The target was an IrrE N-terminal-like domain-containing protein from Micrococcaceae.

Target sequence: MGVRIEYIEGLTVSGQYFHYERRVEIKAGLAPIVERSVMAHEAAHAELRHQPEDRWCHAIQNERMASAMAGRRLINFHKFMELKGLGVDEKEMAAQLGVARGILRAYTWITAPAWDLAA

Starting minibinder sequence: MLEFESEEEFERAVQRGLKREIERFLRLNPGAAREEGYREAARFVRRAARRIVRRVFPGSSPRERRRLVRQFAELLLFLILELLKYRRRRR

In silico complex, binder last:
């Protein structure tokens, strides 16, 4: 991947991606599930090559795509569809999938086009 | 980009683009569900991603467009392969 990862005590955000430095900062001391989700999210920014000067880089749009791509790495599609079919609520689903709820929301959004076609 | 005045509008445009291309893939490759479908999907996704990007990000620069096309090609490949895998497991 070519991206350096640094754990920073007292970071005010959970993670941050620096495109031109090819560097990710992760807040030290996060719970394992949170750290895993944050790491995947920041790695997604690197894979998507998000840059501060991107014209479509409304922070929200870039963040939505990064969370969705993180979900792609962290969530098993078959297990997601199984839990969805059982009607488990969002909080419980995120817990069973081992991801932050924000990751699950973005994953739900990006995978929805396939749900009808999976049947 | 006057088409995306809200987060919801952006989200729906992305979903519609993805669904249209997945449906197109399945129509063009009716036998893919019985196989892994990787070769067919890999051949399909770059041009499909270009169609999505042109519709969803019409004002993008050539540089932005190349990044977006790569992004959506990877996403389409993921969705198609997981869909095919899911269908195979059910039958």
């Amino acid at each position: 991947m070519g991206v350096r990862i640094e754990y920073i005590e007292g970071l005010t955000v959970s993670g941050q991606y620096f495109h031109y430095e090819r560097r990710v900062e992760i807040k030290a001391g996060l719970a394992p599930i949170v750290e895993r989700s944050v790491m995947a999210h920041e790695a997604a920014h690197a894979e998507l090559r998000h840059q501060p000067e991107d014209r479509w880089c409304h922070a929200i749009q870039n963040e939505r795509m990064a969370s969705a791509m993180a979900g792609r790495r962290l969530i098993n599609f078959h297990k997601f569809m199984e839990l969805k079919g059982l009607g488990v609520d969002e909080k419980e689903m995120a817990a069973q999938l081992g991801v932050a709820r924000g990751i699950l929301r973005a994953y739900t959004w990006i995978t929805a086009p396939a749900w009808d076609l999976a049947a | 980009m006057l088409e995306f005045e809200s987060e919801e509008e952006f989200e729906r445009a992305v979903q519609r683009g993805l669904k249209r291309e997945i449906e197109r893939f399945l129509r063009l490759n009716p036998g893919a569900a019985r196989e892994e479908g990787y070769r067919e999907a890999a051949r399909f996704v770059r041009r499909a991603a270009r169609r999505i990007v042109r519709r969803v990000f019409p004002g993008s620069s050539p540089r932005e467009r190349r990044r977006l096309v790569r992004q959506f090609a990877e996403l389409l490949l993921f969705l198609i392969l997981e869909l095919l895998k899911y269908r195979r497991r059910r039958r």

All structures, and every gain, loss or lack of change described here, were computational estimates rather than measurements.

The first candidate carried E64Q+R70Y in binder helix 3. Glu64 had hydrogen-bonded to the backbone of target Arg55 while lying near target Asp54, and Arg70 had rested against target Arg49. With these edits, the binder was predicted to be neither tighter nor weaker. Gln64 met target His58, and Tyr70 only grazed target Glu47. Relief of like-charge repulsion may have been offset by the lost hydrogen bond and packing. The starting design remained the reference.

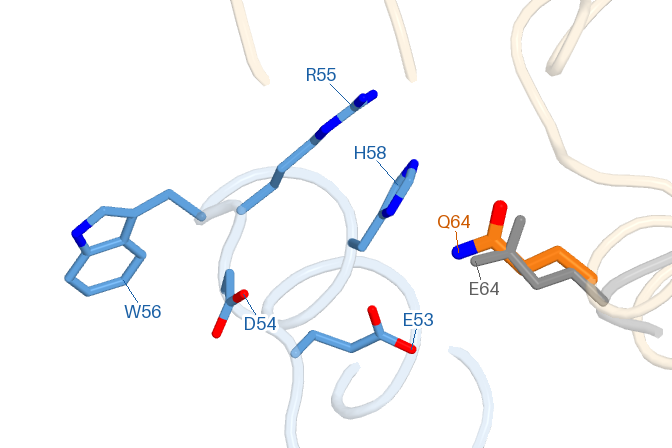
E64Q near target Asp54, Arg55 and His58, with the old side chain gray, the new one orange and target residues blue. Dashes in these pictures mark polar contacts in a single prediction; some don't hold up in repeat predictions, and the text doesn't count them.

F57Y added a hydroxyl to binder Phe57, a loop residue with no stable target contact. The predicted outcome was no change in affinity. Tyr57 merely brushed target His58 and Gln61, apparently too peripheral to matter, and was not retained.

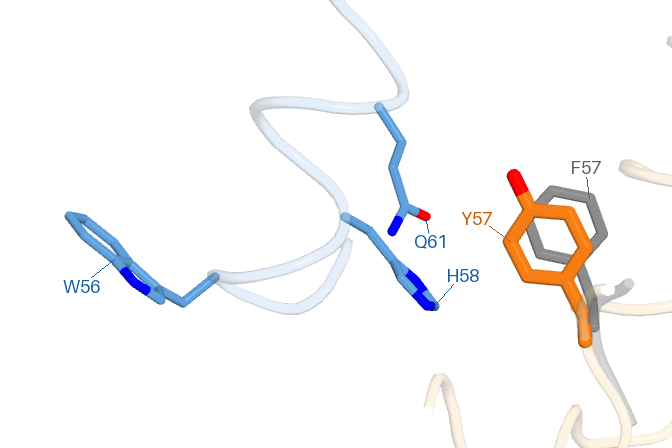
F57Y with target Trp56, His58 and Gln61.

L79M+E82K altered binder helix 3, where Leu79 had contacted target Thr111 and Glu82 target Phe77. The models pointed to a probable loss of affinity. Met79 shifted to target Pro113, while Lys82 stayed on Phe77. The altered packing or the charge reversal could have been responsible, and both edits were discarded.

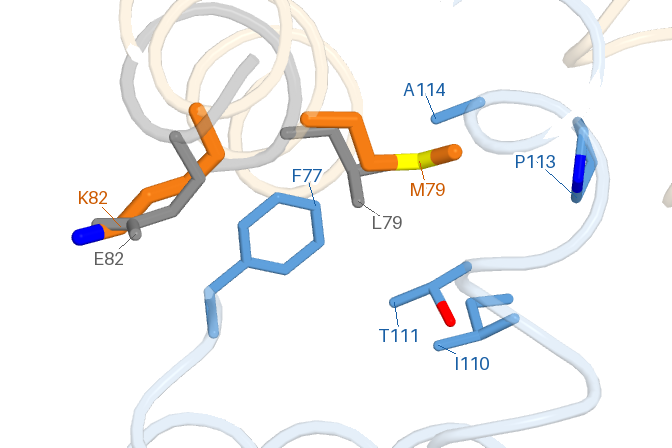
L79M+E82K with target Phe77, Thr111 and Pro113.

F57S removed the ring from the loosely placed binder Phe57. Predicted binding afterward was essentially the same. Ser57 scarcely reached target His58, suggesting that the ring contributed little in this design. The reference was kept.

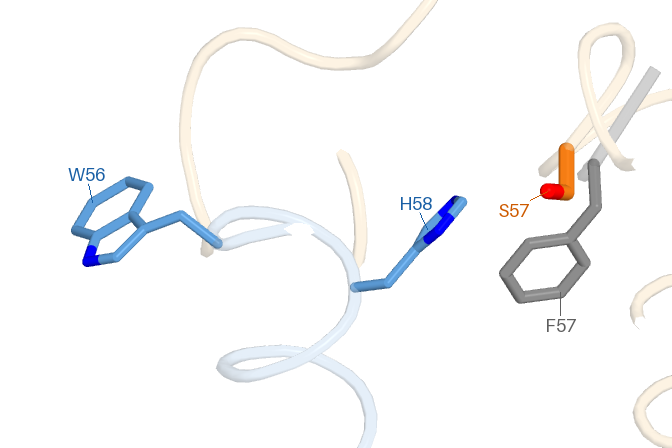
F57S with target Trp56 and His58.

E11V+F78E changed both contacting helices of the binder. Glu11, in helix 1, had formed a salt bridge with target Arg64 and a backbone hydrogen bond to target Trp109. Phe78, in helix 3, had lain against target Arg72 and Tyr107. The computed effect on target engagement was a loss. Val11 retained only packing on Trp109, and Glu78 paired with Arg72 but left Tyr107. The new salt bridge apparently could not replace the polar and aromatic contacts given up, and the pair was dropped.

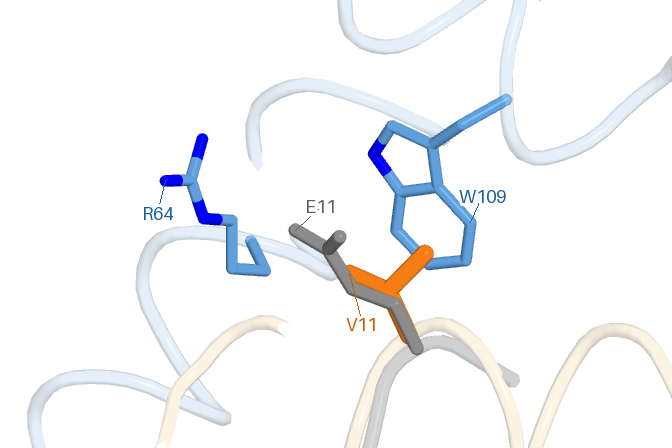
E11V with target Arg64 and Trp109.

Q15N+E64D shortened two binder side chains. Gln15, in helix 1, had contacted target Trp109 and Pro113, hydrogen-bonding to the Trp109 backbone, while Glu64 had bonded to the backbone of target Arg55. For this binder, the pair was predicted to be neutral. Asn15 kept a hydrogen bond to Trp109 and contact with Pro113, whereas Asp64 disengaged, suggesting that the Glu64 bond was dispensable. Neither edit was adopted.

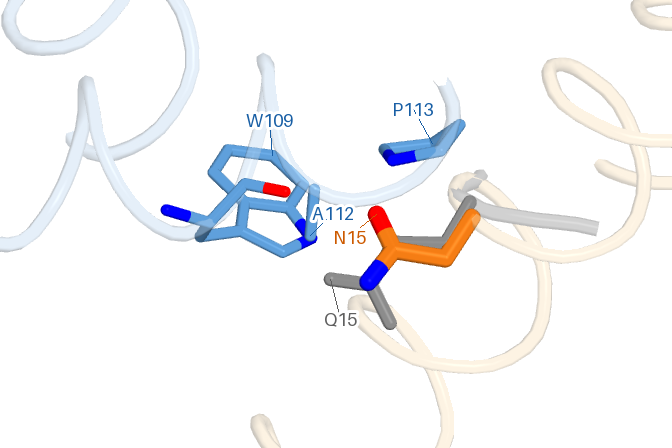
Q15N with target Trp109, Ala112 and Pro113.

L75W+R87W placed large rings in binder helix 3. Leu75 had touched target Ile110, and Arg87 had hydrogen-bonded to the backbone of target Leu117. The resulting binder was modelled as about equally tight. Trp75 spread across target Met65, Ala68, Arg72 and Ile110, and Trp87 rested on target Ala118. However, the hydrogen bond disappeared, as did the salt bridge from binder Lys19 to target Asp116, plausibly cancelling the added packing. The reference stood.

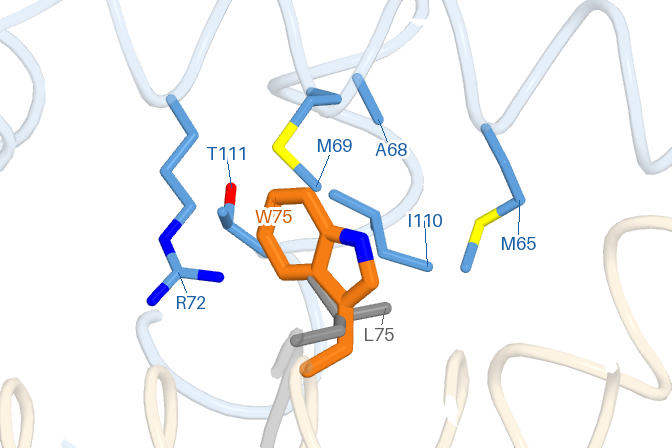
L75W with target Met65, Ala68, Arg72 and Ile110.

R67K+R87E replaced two arginines in binder helix 3, Arg67 paired with target Asp54 and Arg87 bonded to the backbone of target Leu117. The prediction was a loss of affinity. Lys67 only skimmed target Leu48 and Arg49, and Glu87 hardly reached target Ala118. Losing these polar links with little in return was the likely cause, and the candidate was rejected.

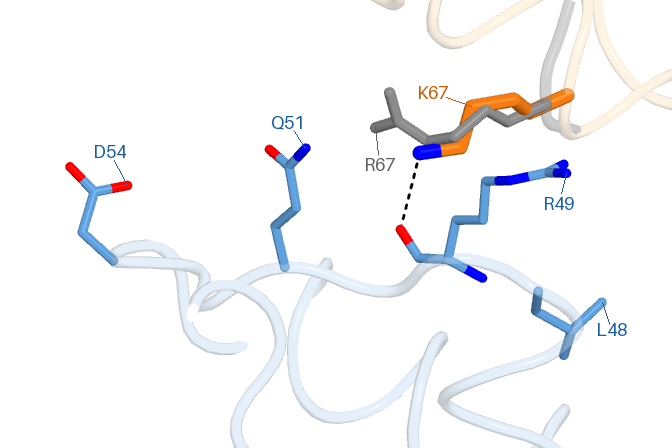
R67K with target Leu48, Arg49 and Asp54.

E74Y+F78W changed binder Glu74, which sat in helix 3 near the like-charged target Glu47, and Phe78, which contacted target Arg72 and Tyr107. The models indicated probably no real difference in binding. Tyr74 found no lasting partner, while Trp78 preserved the phenylalanine's contacts and added target Thr111. A larger aromatic thus seemed tolerated at position 78, but the edits were not carried forward.

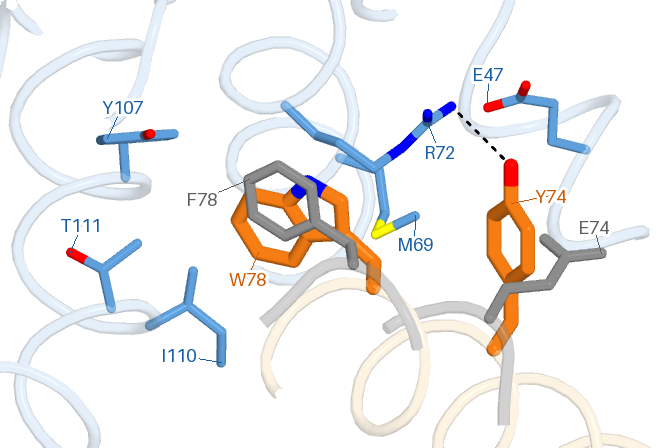
E74Y+F78W with target Glu47, Arg72, Tyr107 and Thr111.

I22V trimmed a residue in binder helix 1 that lay against target Leu117. Computed binding after the edit was about the same. Val22 still reached Leu117, so the extra carbon appeared unnecessary. The reference was unchanged.

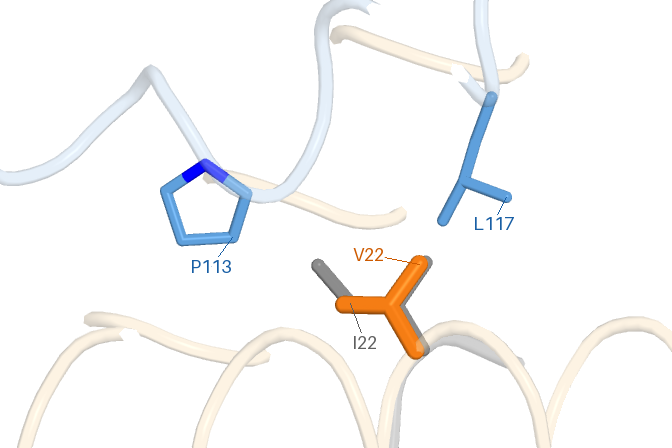
I22V with target Pro113 and Leu117.

E74I put a branched hydrocarbon in place of binder Glu74, near target Glu47. The predicted effect on target engagement was an improvement. Ile74 packed against target Met69 and Arg72, and neighboring binder Leu75 gained contact with target Met65. The benefit probably came from combining charge relief with nonpolar packing, since the earlier tyrosine had also removed the charge without a net gain, albeit alongside F78W. This candidate became the reference.

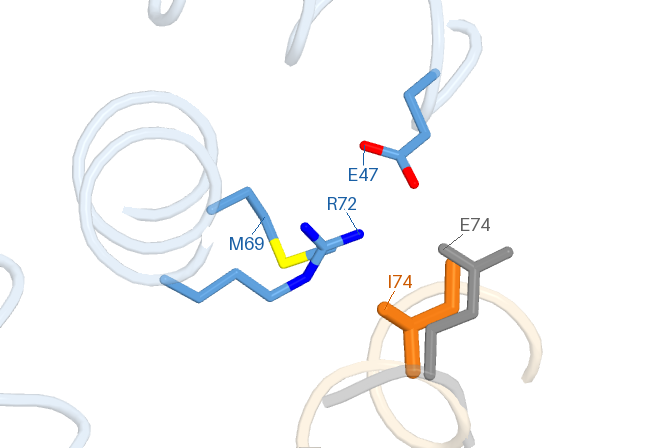
E74I with target Glu47, Met69 and Arg72.

R63Y+F78L altered binder helix 3, where Arg63 had only just reached target Gln51 and Phe78 had contacted target Arg72 and Tyr107. For this binder, the pair was predicted to hinder binding. Tyr63 hydrogen-bonded to Gln51, while Leu78 met target Met69 and Arg72 but not Tyr107. Together with the glutamate and tryptophan variants, this suggested a preference for an aromatic at position 78, although no candidate isolated it. Both edits were set aside.

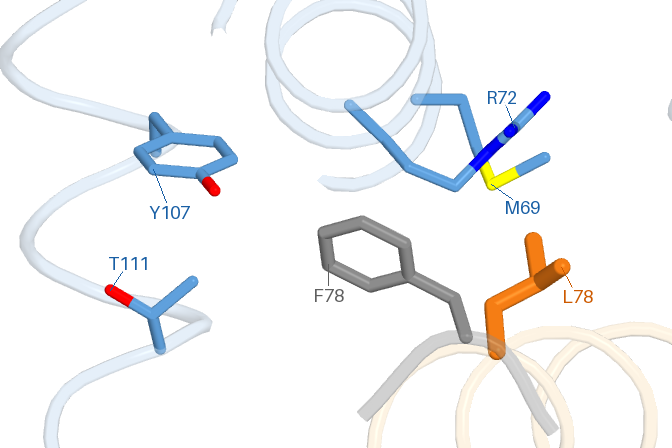
F78L with target Met69, Arg72 and Tyr107.

S60A+Q71E changed binder Ser60, a loop residue without a stable contact, and Gln71, which lay in helix 3 against target Leu48 and Met65. Once these edits were introduced, the binder was predicted to be tighter. Glu71 kept that packing and added a hydrogen bond to target His50, whereas Ala60 only grazed target His58. Binder Phe4 and Phe10 also gained contact with target Trp56. A carboxylate accepts hydrogen bonds well, making Glu71 a plausible contributor, but the edits were not separated. Both joined the reference.

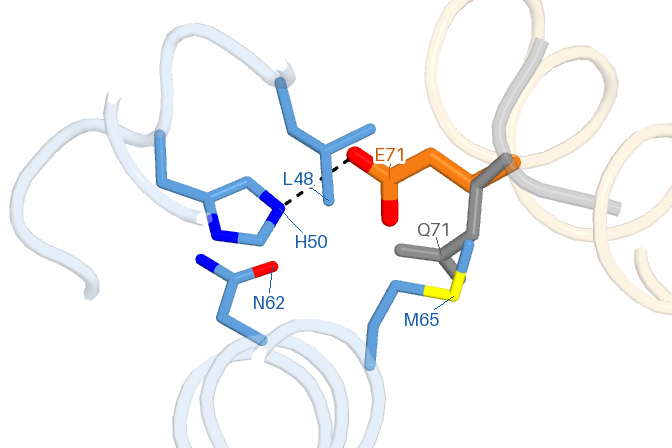
Q71E with target Leu48, His50 and Met65.

L83F enlarged a residue in binder helix 3 that rested on target Leu117 and Ala118. The predicted outcome was reduced affinity. Phe83 kept both partners and added target Ala114, but binder Glu71 lost target Met65 and binder Phe78 lost target Thr111. The ring may have disturbed the seating of the helix, so leucine was retained.

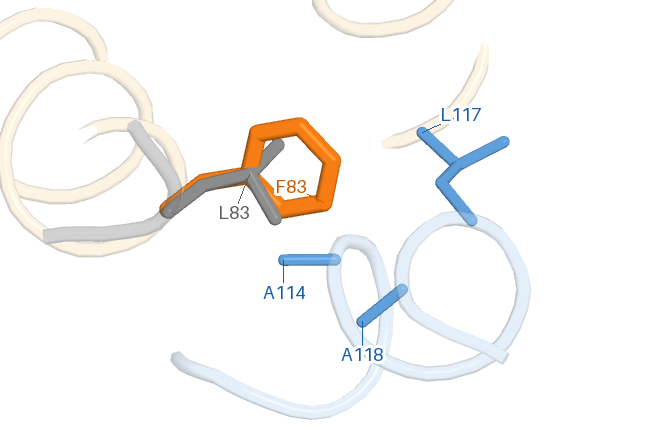
L83F with target Ala114, Leu117 and Ala118.

E7W+I74Y replaced binder Glu7, which contacted target Ile60 and formed a salt bridge with target Arg64 from helix 1, and Ile74, which now lay against target Met65 and Met69. The models indicated a large loss of affinity. Trp7 kept Ile60 but lost the salt bridge, and binder Phe4 and Phe10 left target Trp56. Tyr74 kept Met69 and hydrogen-bonded to target Arg72, but gave up Met65. Either edit could have contributed, and neither was kept.

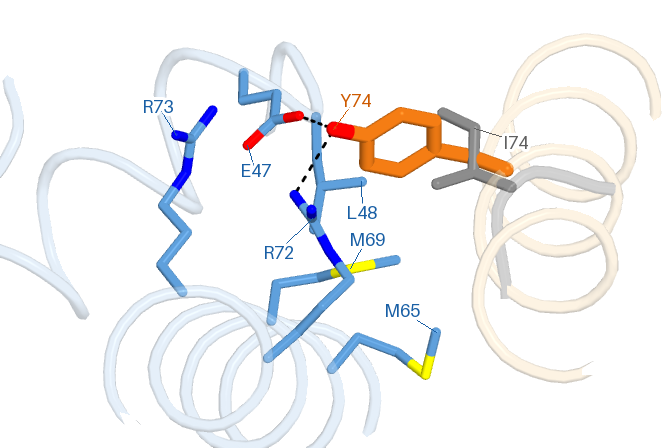
I74Y with target Met65, Met69 and Arg72.

L2G+F72Y changed binder Leu2, an N-terminal loop residue without a stable contact, and Phe72, which touched target Gln61 from helix 3. Predicted binding after these edits was stronger. Tyr72 hydrogen-bonded to Gln61 and packed against both it and target Met65, and binder Glu71 also gained a bond to Gln61. Gly2 remained unengaged. The hydroxyl plausibly suited the glutamine amide, although an indirect effect of L2G could not be excluded. This candidate became the reference.

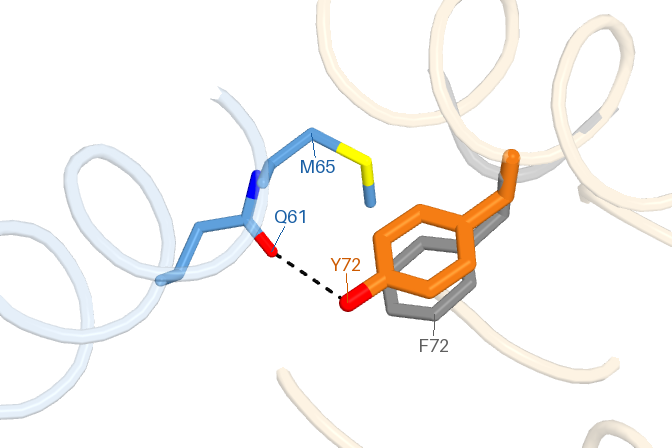
F72Y with target Gln61 and Met65.

The best design therefore carried L2G+S60A+Q71E+F72Y+I74 in place of the starting residues, the isoleucine having come from E74I. It was predicted to bind far better than the starting design, with a confidently modelled interface.

Final sequence: MGEFESEEEFERAVQRGLKREIERFLRLNPGAAREEGYREAARFVRRAARRIVRRVFPGASPRERRRLVREYAILLLFLILELLKYRRRRR

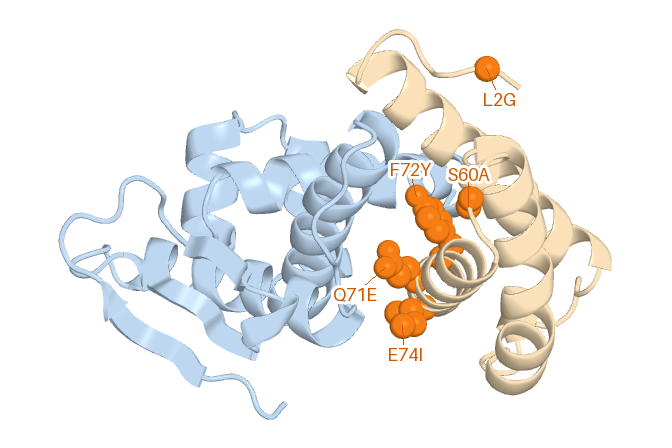
The final complex, with the target pale blue, the binder pale orange and side chains differing from the start as orange spheres.

Overall, the predictions favored a mixed polar and nonpolar surface in the middle of binder helix 3: glutamate at 71 for target His50 and Gln61, tyrosine at 72 for target Gln61 and Met65, and a branched aliphatic residue at 74 for target Met69. Of these, only the isoleucine was tested alone. Farther along, they favored an aromatic at 78 against target Arg72 and Tyr107, and leucine at 83 against target Leu117 and Ala118. Binder Tyr86, never varied, covered target Phe77, His78 and Met81.

In binder helix 1, the best models kept acidic residues at 7 and 11 paired with target Arg64, while Val14, Leu18, Ile22 and Leu26 lined the target surface from Trp109 to Leu117. Positions 15, 22, 57 and 64 tolerated the changes tried. The predictions disfavored extra bulk at 83, the L79M+E82K pair, and combinations that removed the ring at 78, the acids at 7 or 11, or both Arg67 and Arg87. Added contacts did not assure a predicted gain, particularly when existing ones were lost.